# Side-chain swaps in a nanobody against SRP19

The target is the archaeal signal recognition particle 19 kDa protein (SRP19).

Target sequence: MVVWPSNIDSTKSRSEGRKISLKDSVKSPKPKELIEAAKELGILISVEEKSYPSNWWQEKTRIIVLKSKRKIELLKELASKIKEIRMRKRQ

Starting nanobody, numbered sequentially along the chain: QVQLQESGGGLVQAGGSLRLSCKASGILFSLYNTTWYRQAPGKERELVALIVINGGTYTVDSVKGRFTISRDNVQNTVYLEMNNLKPEDTAVYYCNAIRRGSRRQYWGQGTQVTVSS

Predicted complex (target, then binder):
Amino acid sequence: MVVWPSNIDSTKSRSEGRKISLKDSVKSPKPKELIEAAKELGILISVEEKSYPSNWWQEKTRIIVLKSKRKIELLKELASKIKEIRMRKRQ
Amino acid sequence: QVQLQESGGGLVQAGGSLRLSCKASGILFSLYNTTWYRQAPGKERELVALIVINGGTYTVDSVKGRFTISRDNVQNTVYLEMNNLKPEDTAVYYCNAIRRGSRRQYWGQGTQVTVSS
């Protein structure tokens, strides 16, 4: 299953790639945060980068994850894990 | 008992090179996603490079083109080749491993890298 940072980004519209509600999303997730979350959940398969983005809307980094449950549920877990990681780093 | 042991750190002049090693016992790196982290004094630990089970790699932008992660499944060792080192690369470097489908992480003790100008 392919996941882009925009899929869980509360600063993006659904037409810009958000796939879950704003309430379930996380603000401006960075690629390395998405990687860390997928790694901690044990679902990270691969990381892919584009060499030449065509515009500023186009994301450069995406992850491939194990589809152990429905896509929307996995996206919510990834967003929630990023929030958890951010809270740990403030301590 | 699972143990990760980093080695290859030291003092090097700016522009120099080092090769870090992480040797595992109790696990096989071929079954783990493996990550190099670093932590400079007064800073949070940060991800540097990752190698996934399938051999795909990721390197953060600040070290892209200078650092290369690799794995030797015969020696059960993961490497970080560091070239064109800068004073900003000064940190303790940690090896981390997590098995796909598991949330348990293993950490090494760290190896110091110091880059002088």

Every structure and every effect on binding described here is a computational prediction, not a measurement.

## Arginine 100 to isoleucine

The binder's Arg100, in CDR3, rests against target Ile45 and Leu66. Changing it to isoleucine increases predicted affinity over the starting design, and this variant becomes the incumbent, the best design so far.

Ile100 lies against target Leu44 and Ile45, a greasy patch that plausibly suits a branched hydrocarbon. Other contacts shift too, so the gain may not be purely local.

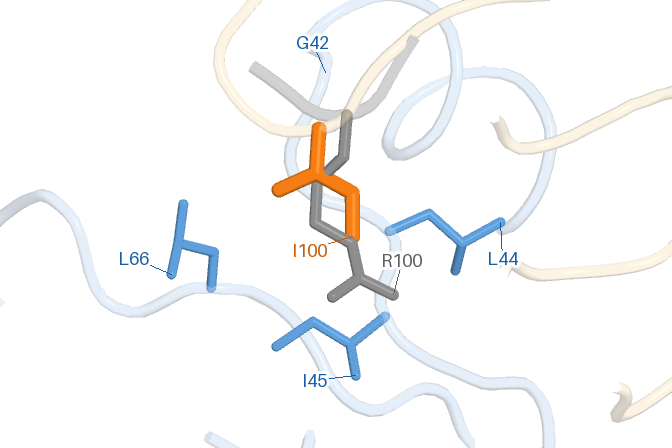
Arginine 100 (gray) to isoleucine (orange), with target Gly42, Leu44, Ile45 and Leu66 (blue). Here and below, any dashes link polar atoms that lie close in one sampled model; the text counts only contacts that most of the models share.

## Isoleucine 98 to lysine

Binder Ile98, in CDR3, leans on Lys39 in a target helix. With lysine here, modelled binding drops sharply relative to the incumbent.

No reliable binding arrangement emerges. Repulsion between the two lysines is a likely cause.

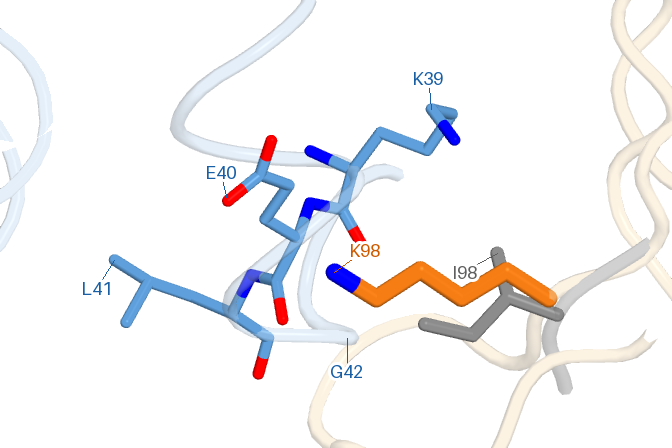
Isoleucine 98 to lysine, overlaid on the earlier pose near target Lys39 and Glu40.

## Arginine 99 to alanine, glutamine 105 to tyrosine

In the binder's CDR3, Arg99 only grazes target Gly42, and Gln105 grazes target Lys39 and Glu40. With both swaps applied, binding is expected to weaken.

Tyr105 sits against target Glu40 and hydrogen-bonds to its backbone, while Ala99 remains peripheral. These contacts do not explain the loss, and neither swap can be singled out.

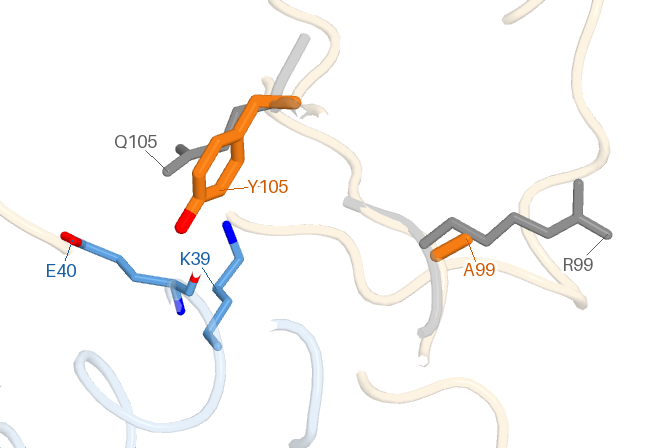
Arginine 99 to alanine and glutamine 105 to tyrosine, with target Lys39 and Glu40.

## Asparagine 96 to tryptophan, glutamine 105 to lysine

Binder Asn96, in CDR3, hydrogen-bonds to target Lys39, which Gln105 just brushes. Together these swaps are predicted to reduce affinity greatly.

The variant cannot be placed with confidence. Tryptophan may crowd the target lysine, the new positive charge may repel it, or both.

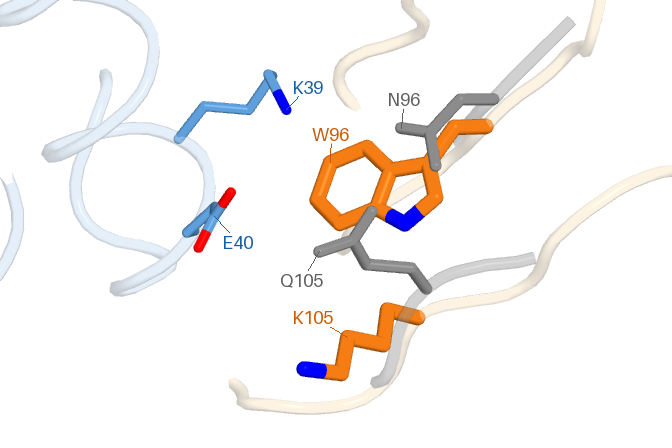
Asparagine 96 to tryptophan and glutamine 105 to lysine, with target Lys39 and Glu40.

## Leucine 50 to arginine, glycine 101 to isoleucine

Binder Leu50, in CDR2, touches target Leu44, and Gly101, in CDR3, forms a backbone-to-backbone hydrogen bond with target Gly42. The pair of swaps makes the computed interaction much weaker.

The complex has no well-defined geometry. Arginine brings charge to a hydrophobic contact and isoleucine may strain the loop, but their effects cannot be separated.

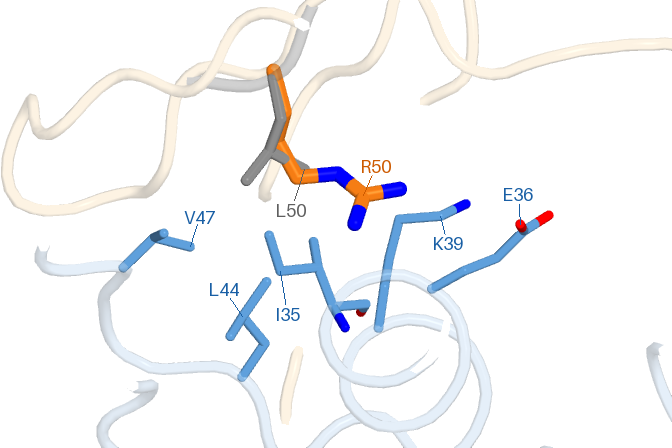
Leucine 50 to arginine, overlaid on the earlier pose near target Ile35, Lys39, Leu44 and Val47.

## Tyrosine 58 to threonine, arginine 99 to serine

Binder Tyr58, in CDR2, covers target Ile35 and Val47, while Arg99 scarcely reaches target Gly42. The variant with threonine and serine has far lower predicted affinity than the incumbent.

Its placement is uncertain. Losing the ring that spans the target's helix and strand is a plausible cause, although the serine may contribute.

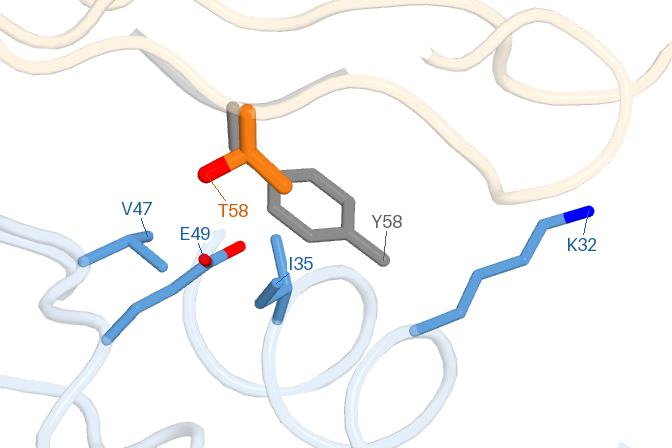
Tyrosine 58 to threonine, with target Lys32, Ile35, Val47 and Glu49.

## Asparagine 54 to histidine

Binder Asn54, in CDR2, lightly touches target Ile45 and Ser46. After the swap to histidine, modelled binding stays about level, and the incumbent is retained.

His54 makes no persistent target contact, suggesting that this edge position contributes little.

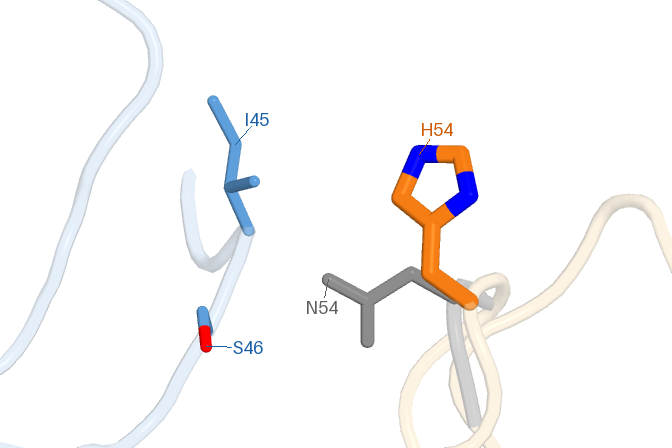
Asparagine 54 to histidine, with target Ile45 and Ser46.

## Asparagine 54 to glutamine, tyrosine 58 to leucine

This variant alters both the binder's peripheral Asn54 and its Tyr58, which lies over target Ile35 and Val47. Binding is expected to be greatly reduced.

No dependable pose results. Since position 54 tolerates histidine, suspicion falls on the lost ring, though this pair cannot establish that.

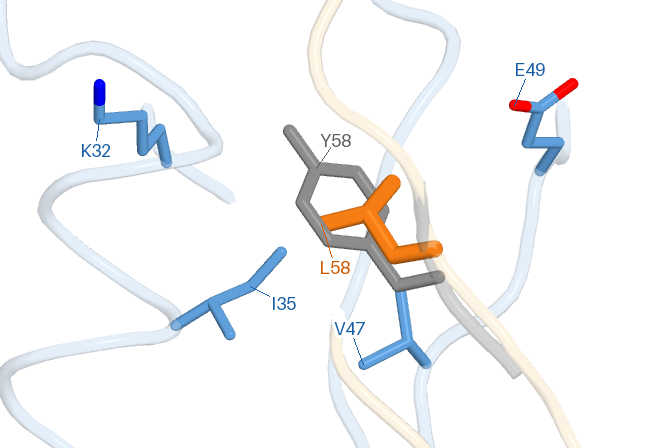
Tyrosine 58 to leucine, with target Lys32, Ile35, Val47 and Glu49.

## Isoleucine 98 to threonine

Binder Ile98 still rests against target Lys39. Threonine in its place is predicted to enhance affinity, making this variant the incumbent, with Ile100 and Thr98.

Thr98 keeps the contact. Binder Thr35 gains a hydrogen bond to target Lys39 and binder Tyr37 gains one to target Glu36, while some contacts with target Leu44 disappear. A smaller side chain may let the polar groups around the lysine settle better.

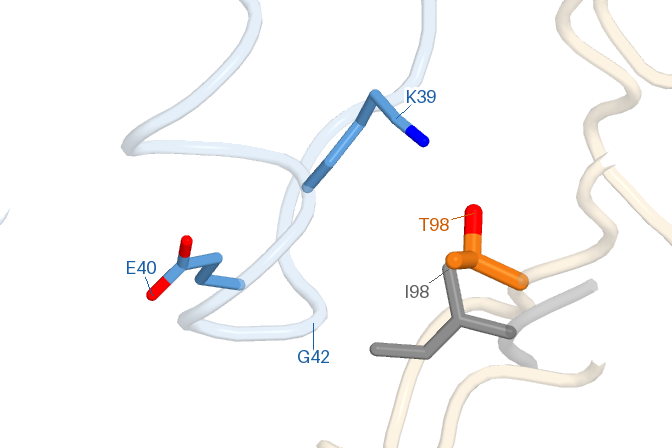
Isoleucine 98 to threonine, with target Lys39, Glu40 and Gly42.

## Tyrosine 58 to lysine

Binder Tyr58 now touches target Ile35, Val47, Glu49 and Thr61. Swapping it for lysine makes the computed interaction far weaker.

No convincing complex forms in the prediction. Lysine could in principle pair with target Glu49, but a thin, charged chain is probably a poor substitute for a broad ring.

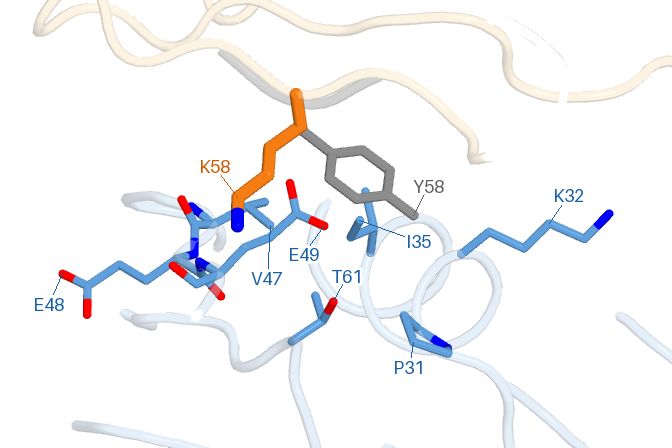
Tyrosine 58 to lysine, overlaid on the earlier pose near target Ile35, Val47, Glu49 and Thr61.

## Threonine 35 to leucine

Binder Thr35, in CDR1, hydrogen-bonds to target Lys39. The leucine variant shows a large fall in predicted affinity.

Its docking is unresolved. Leucine cannot accept the hydrogen bond, and it probably crowds the lysine's charged tip with hydrocarbon.

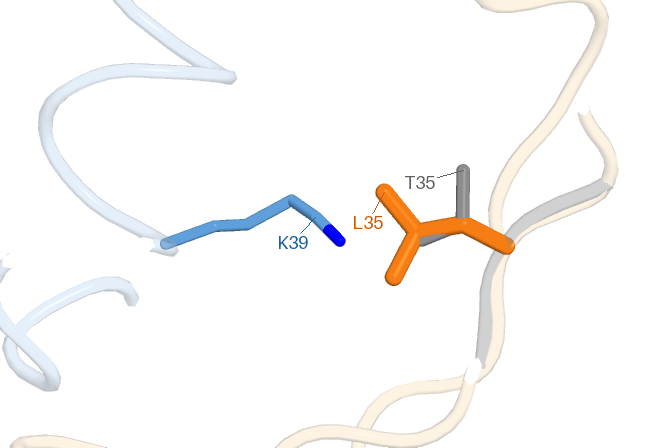
Threonine 35 to leucine, overlaid on the earlier pose beside target Lys39.

## Glycine 101 to phenylalanine

Binder Gly101 holds target Gly42 through a backbone hydrogen bond. With phenylalanine here, modelled binding moves steeply downward.

The bond survives and the ring reaches target Leu66, although binder Tyr37 loses its hydrogen bond to target Lys39. The contacts hardly account for so large a loss; the loop may need glycine's flexibility.

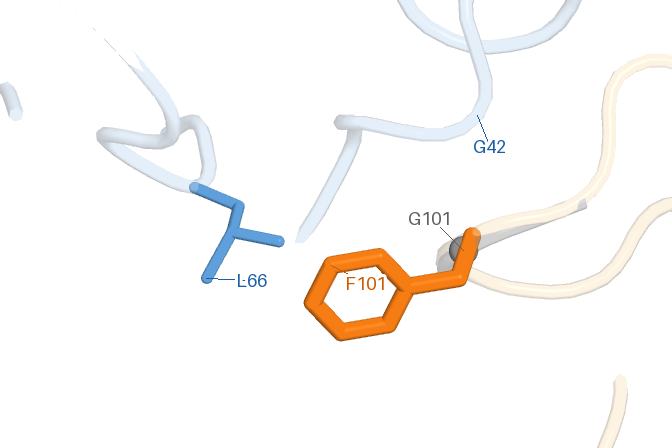
Glycine 101 to phenylalanine, with target Gly42 and Leu66.

## Tyrosine 58 to leucine

Binder Tyr58 spans target Ile35, Val47, Glu49 and Thr61. With leucine as the only swap, binding is expected to be reduced.

Leu58 keeps target Val47 and Glu49 but loses Ile35 and Thr61. Hydrophobicity alone seems insufficient without the ring's reach.

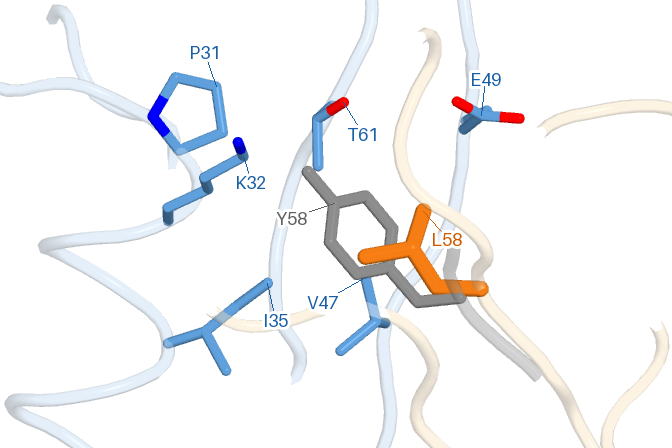
Tyrosine 58 to leucine, with target Ile35, Val47, Glu49 and Thr61.

## Serine 102 to leucine

Binder Ser102, in CDR3, skims target Lys39 and Gly42. Leucine here is predicted to lower affinity.

Leu102 only skims target Gly42, and binder Tyr37 loses its hydrogen bond to target Glu36. The added bulk apparently finds nothing to bury itself against.

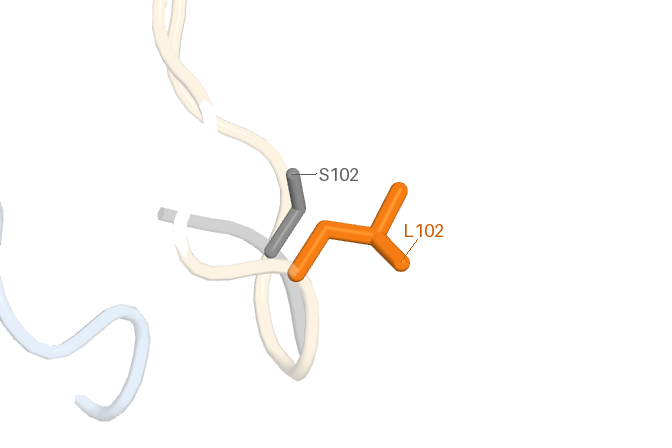
Serine 102 to leucine, with no target residue near enough to be drawn.

## Threonine 98 to alanine

Binder Thr98 sits against target Lys39. Trimming it to alanine leaves the computed interaction about as strong, so the incumbent keeps threonine.

Ala98 makes only faint contact with the lysine. Threonine's earlier advantage therefore probably comes from shedding isoleucine's bulk rather than adding a hydroxyl.

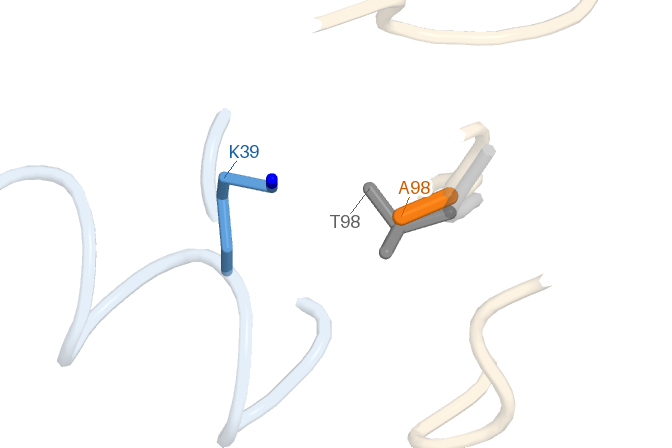
Threonine 98 to alanine, with target Lys39.

## Tyrosine 58 to tryptophan, threonine 98 to aspartate

Binder Tyr58 covers target Ile35, Val47, Glu49 and Thr61, and Thr98 touches target Lys39. The double variant has higher predicted affinity and becomes the incumbent.

Trp58 lies across target Lys32, Ile35, Val47 and Glu49, and hydrogen-bonds to Glu49. Asp98 forms a salt bridge with target Lys39, and binder Leu47 and Leu50 close onto target Ile35. A broader ring and a complementary charge both make chemical sense, but neither swap is tested alone.

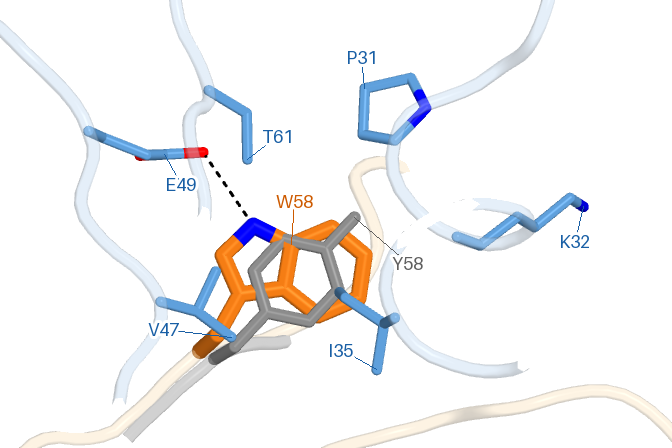
Tyrosine 58 to tryptophan, with target Lys32, Ile35, Val47 and Glu49.

## Isoleucine 100 to arginine

Binder Ile100 now contacts target Ile43, Ile45 and Leu66. Restoring arginine leaves modelled binding roughly unchanged, and the incumbent stands.

Arg100 retains only target Ile45, so the contacts do not explain the tie. Isoleucine's earlier benefit appears to depend on the rest of the interface.

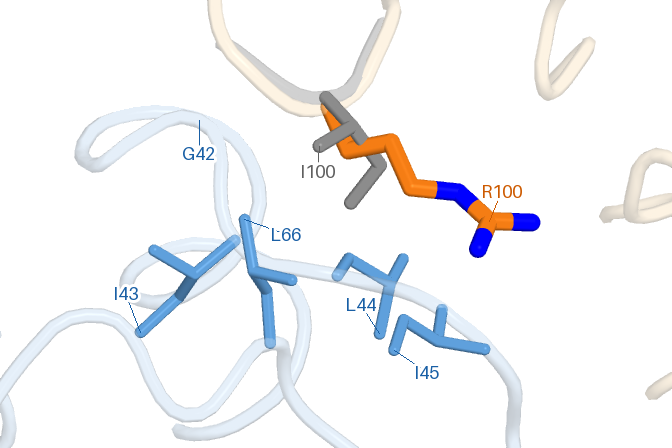
Isoleucine 100 to arginine, with target Ile43, Ile45 and Leu66.

## What the target wants from a binder

The best design carries tyrosine 58 to tryptophan, isoleucine 98 to aspartate and arginine 100 to isoleucine. It is predicted to bind far better than the starting nanobody, with a confidently modelled interface.

Final sequence: QVQLQESGGGLVQAGGSLRLSCKASGILFSLYNTTWYRQAPGKERELVALIVINGGTWTVDSVKGRFTISRDNVQNTVYLEMNNLKPEDTAVYYCNADRIGSRRQYWGQGTQVTVSS

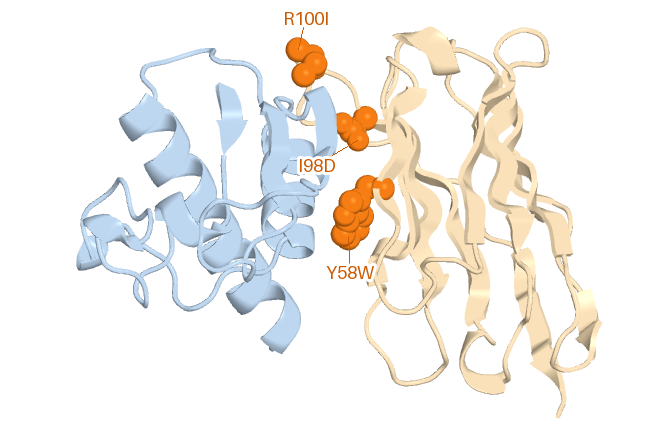
The final complex, with the target pale blue, the binder pale orange and side chains that differ from the start as orange spheres.

The predictions favor a compact, polar setting for target Lys39: hydrogen bonds from binder Thr35 and Asn96, and a small residue at binder position 98, where aspartate adds a salt bridge. They disfavor leucine at binder position 35 and lysine at 98.

They also favor a large aromatic at binder position 58, bridging target Ile35 and Val47, over smaller or positively charged side chains. In CDR3 they favor keeping Gly101 against target Gly42 and avoiding bulk at 101 and 102. Isoleucine suits the hydrophobic patch beside binder position 100, although arginine does about as well in the final setting.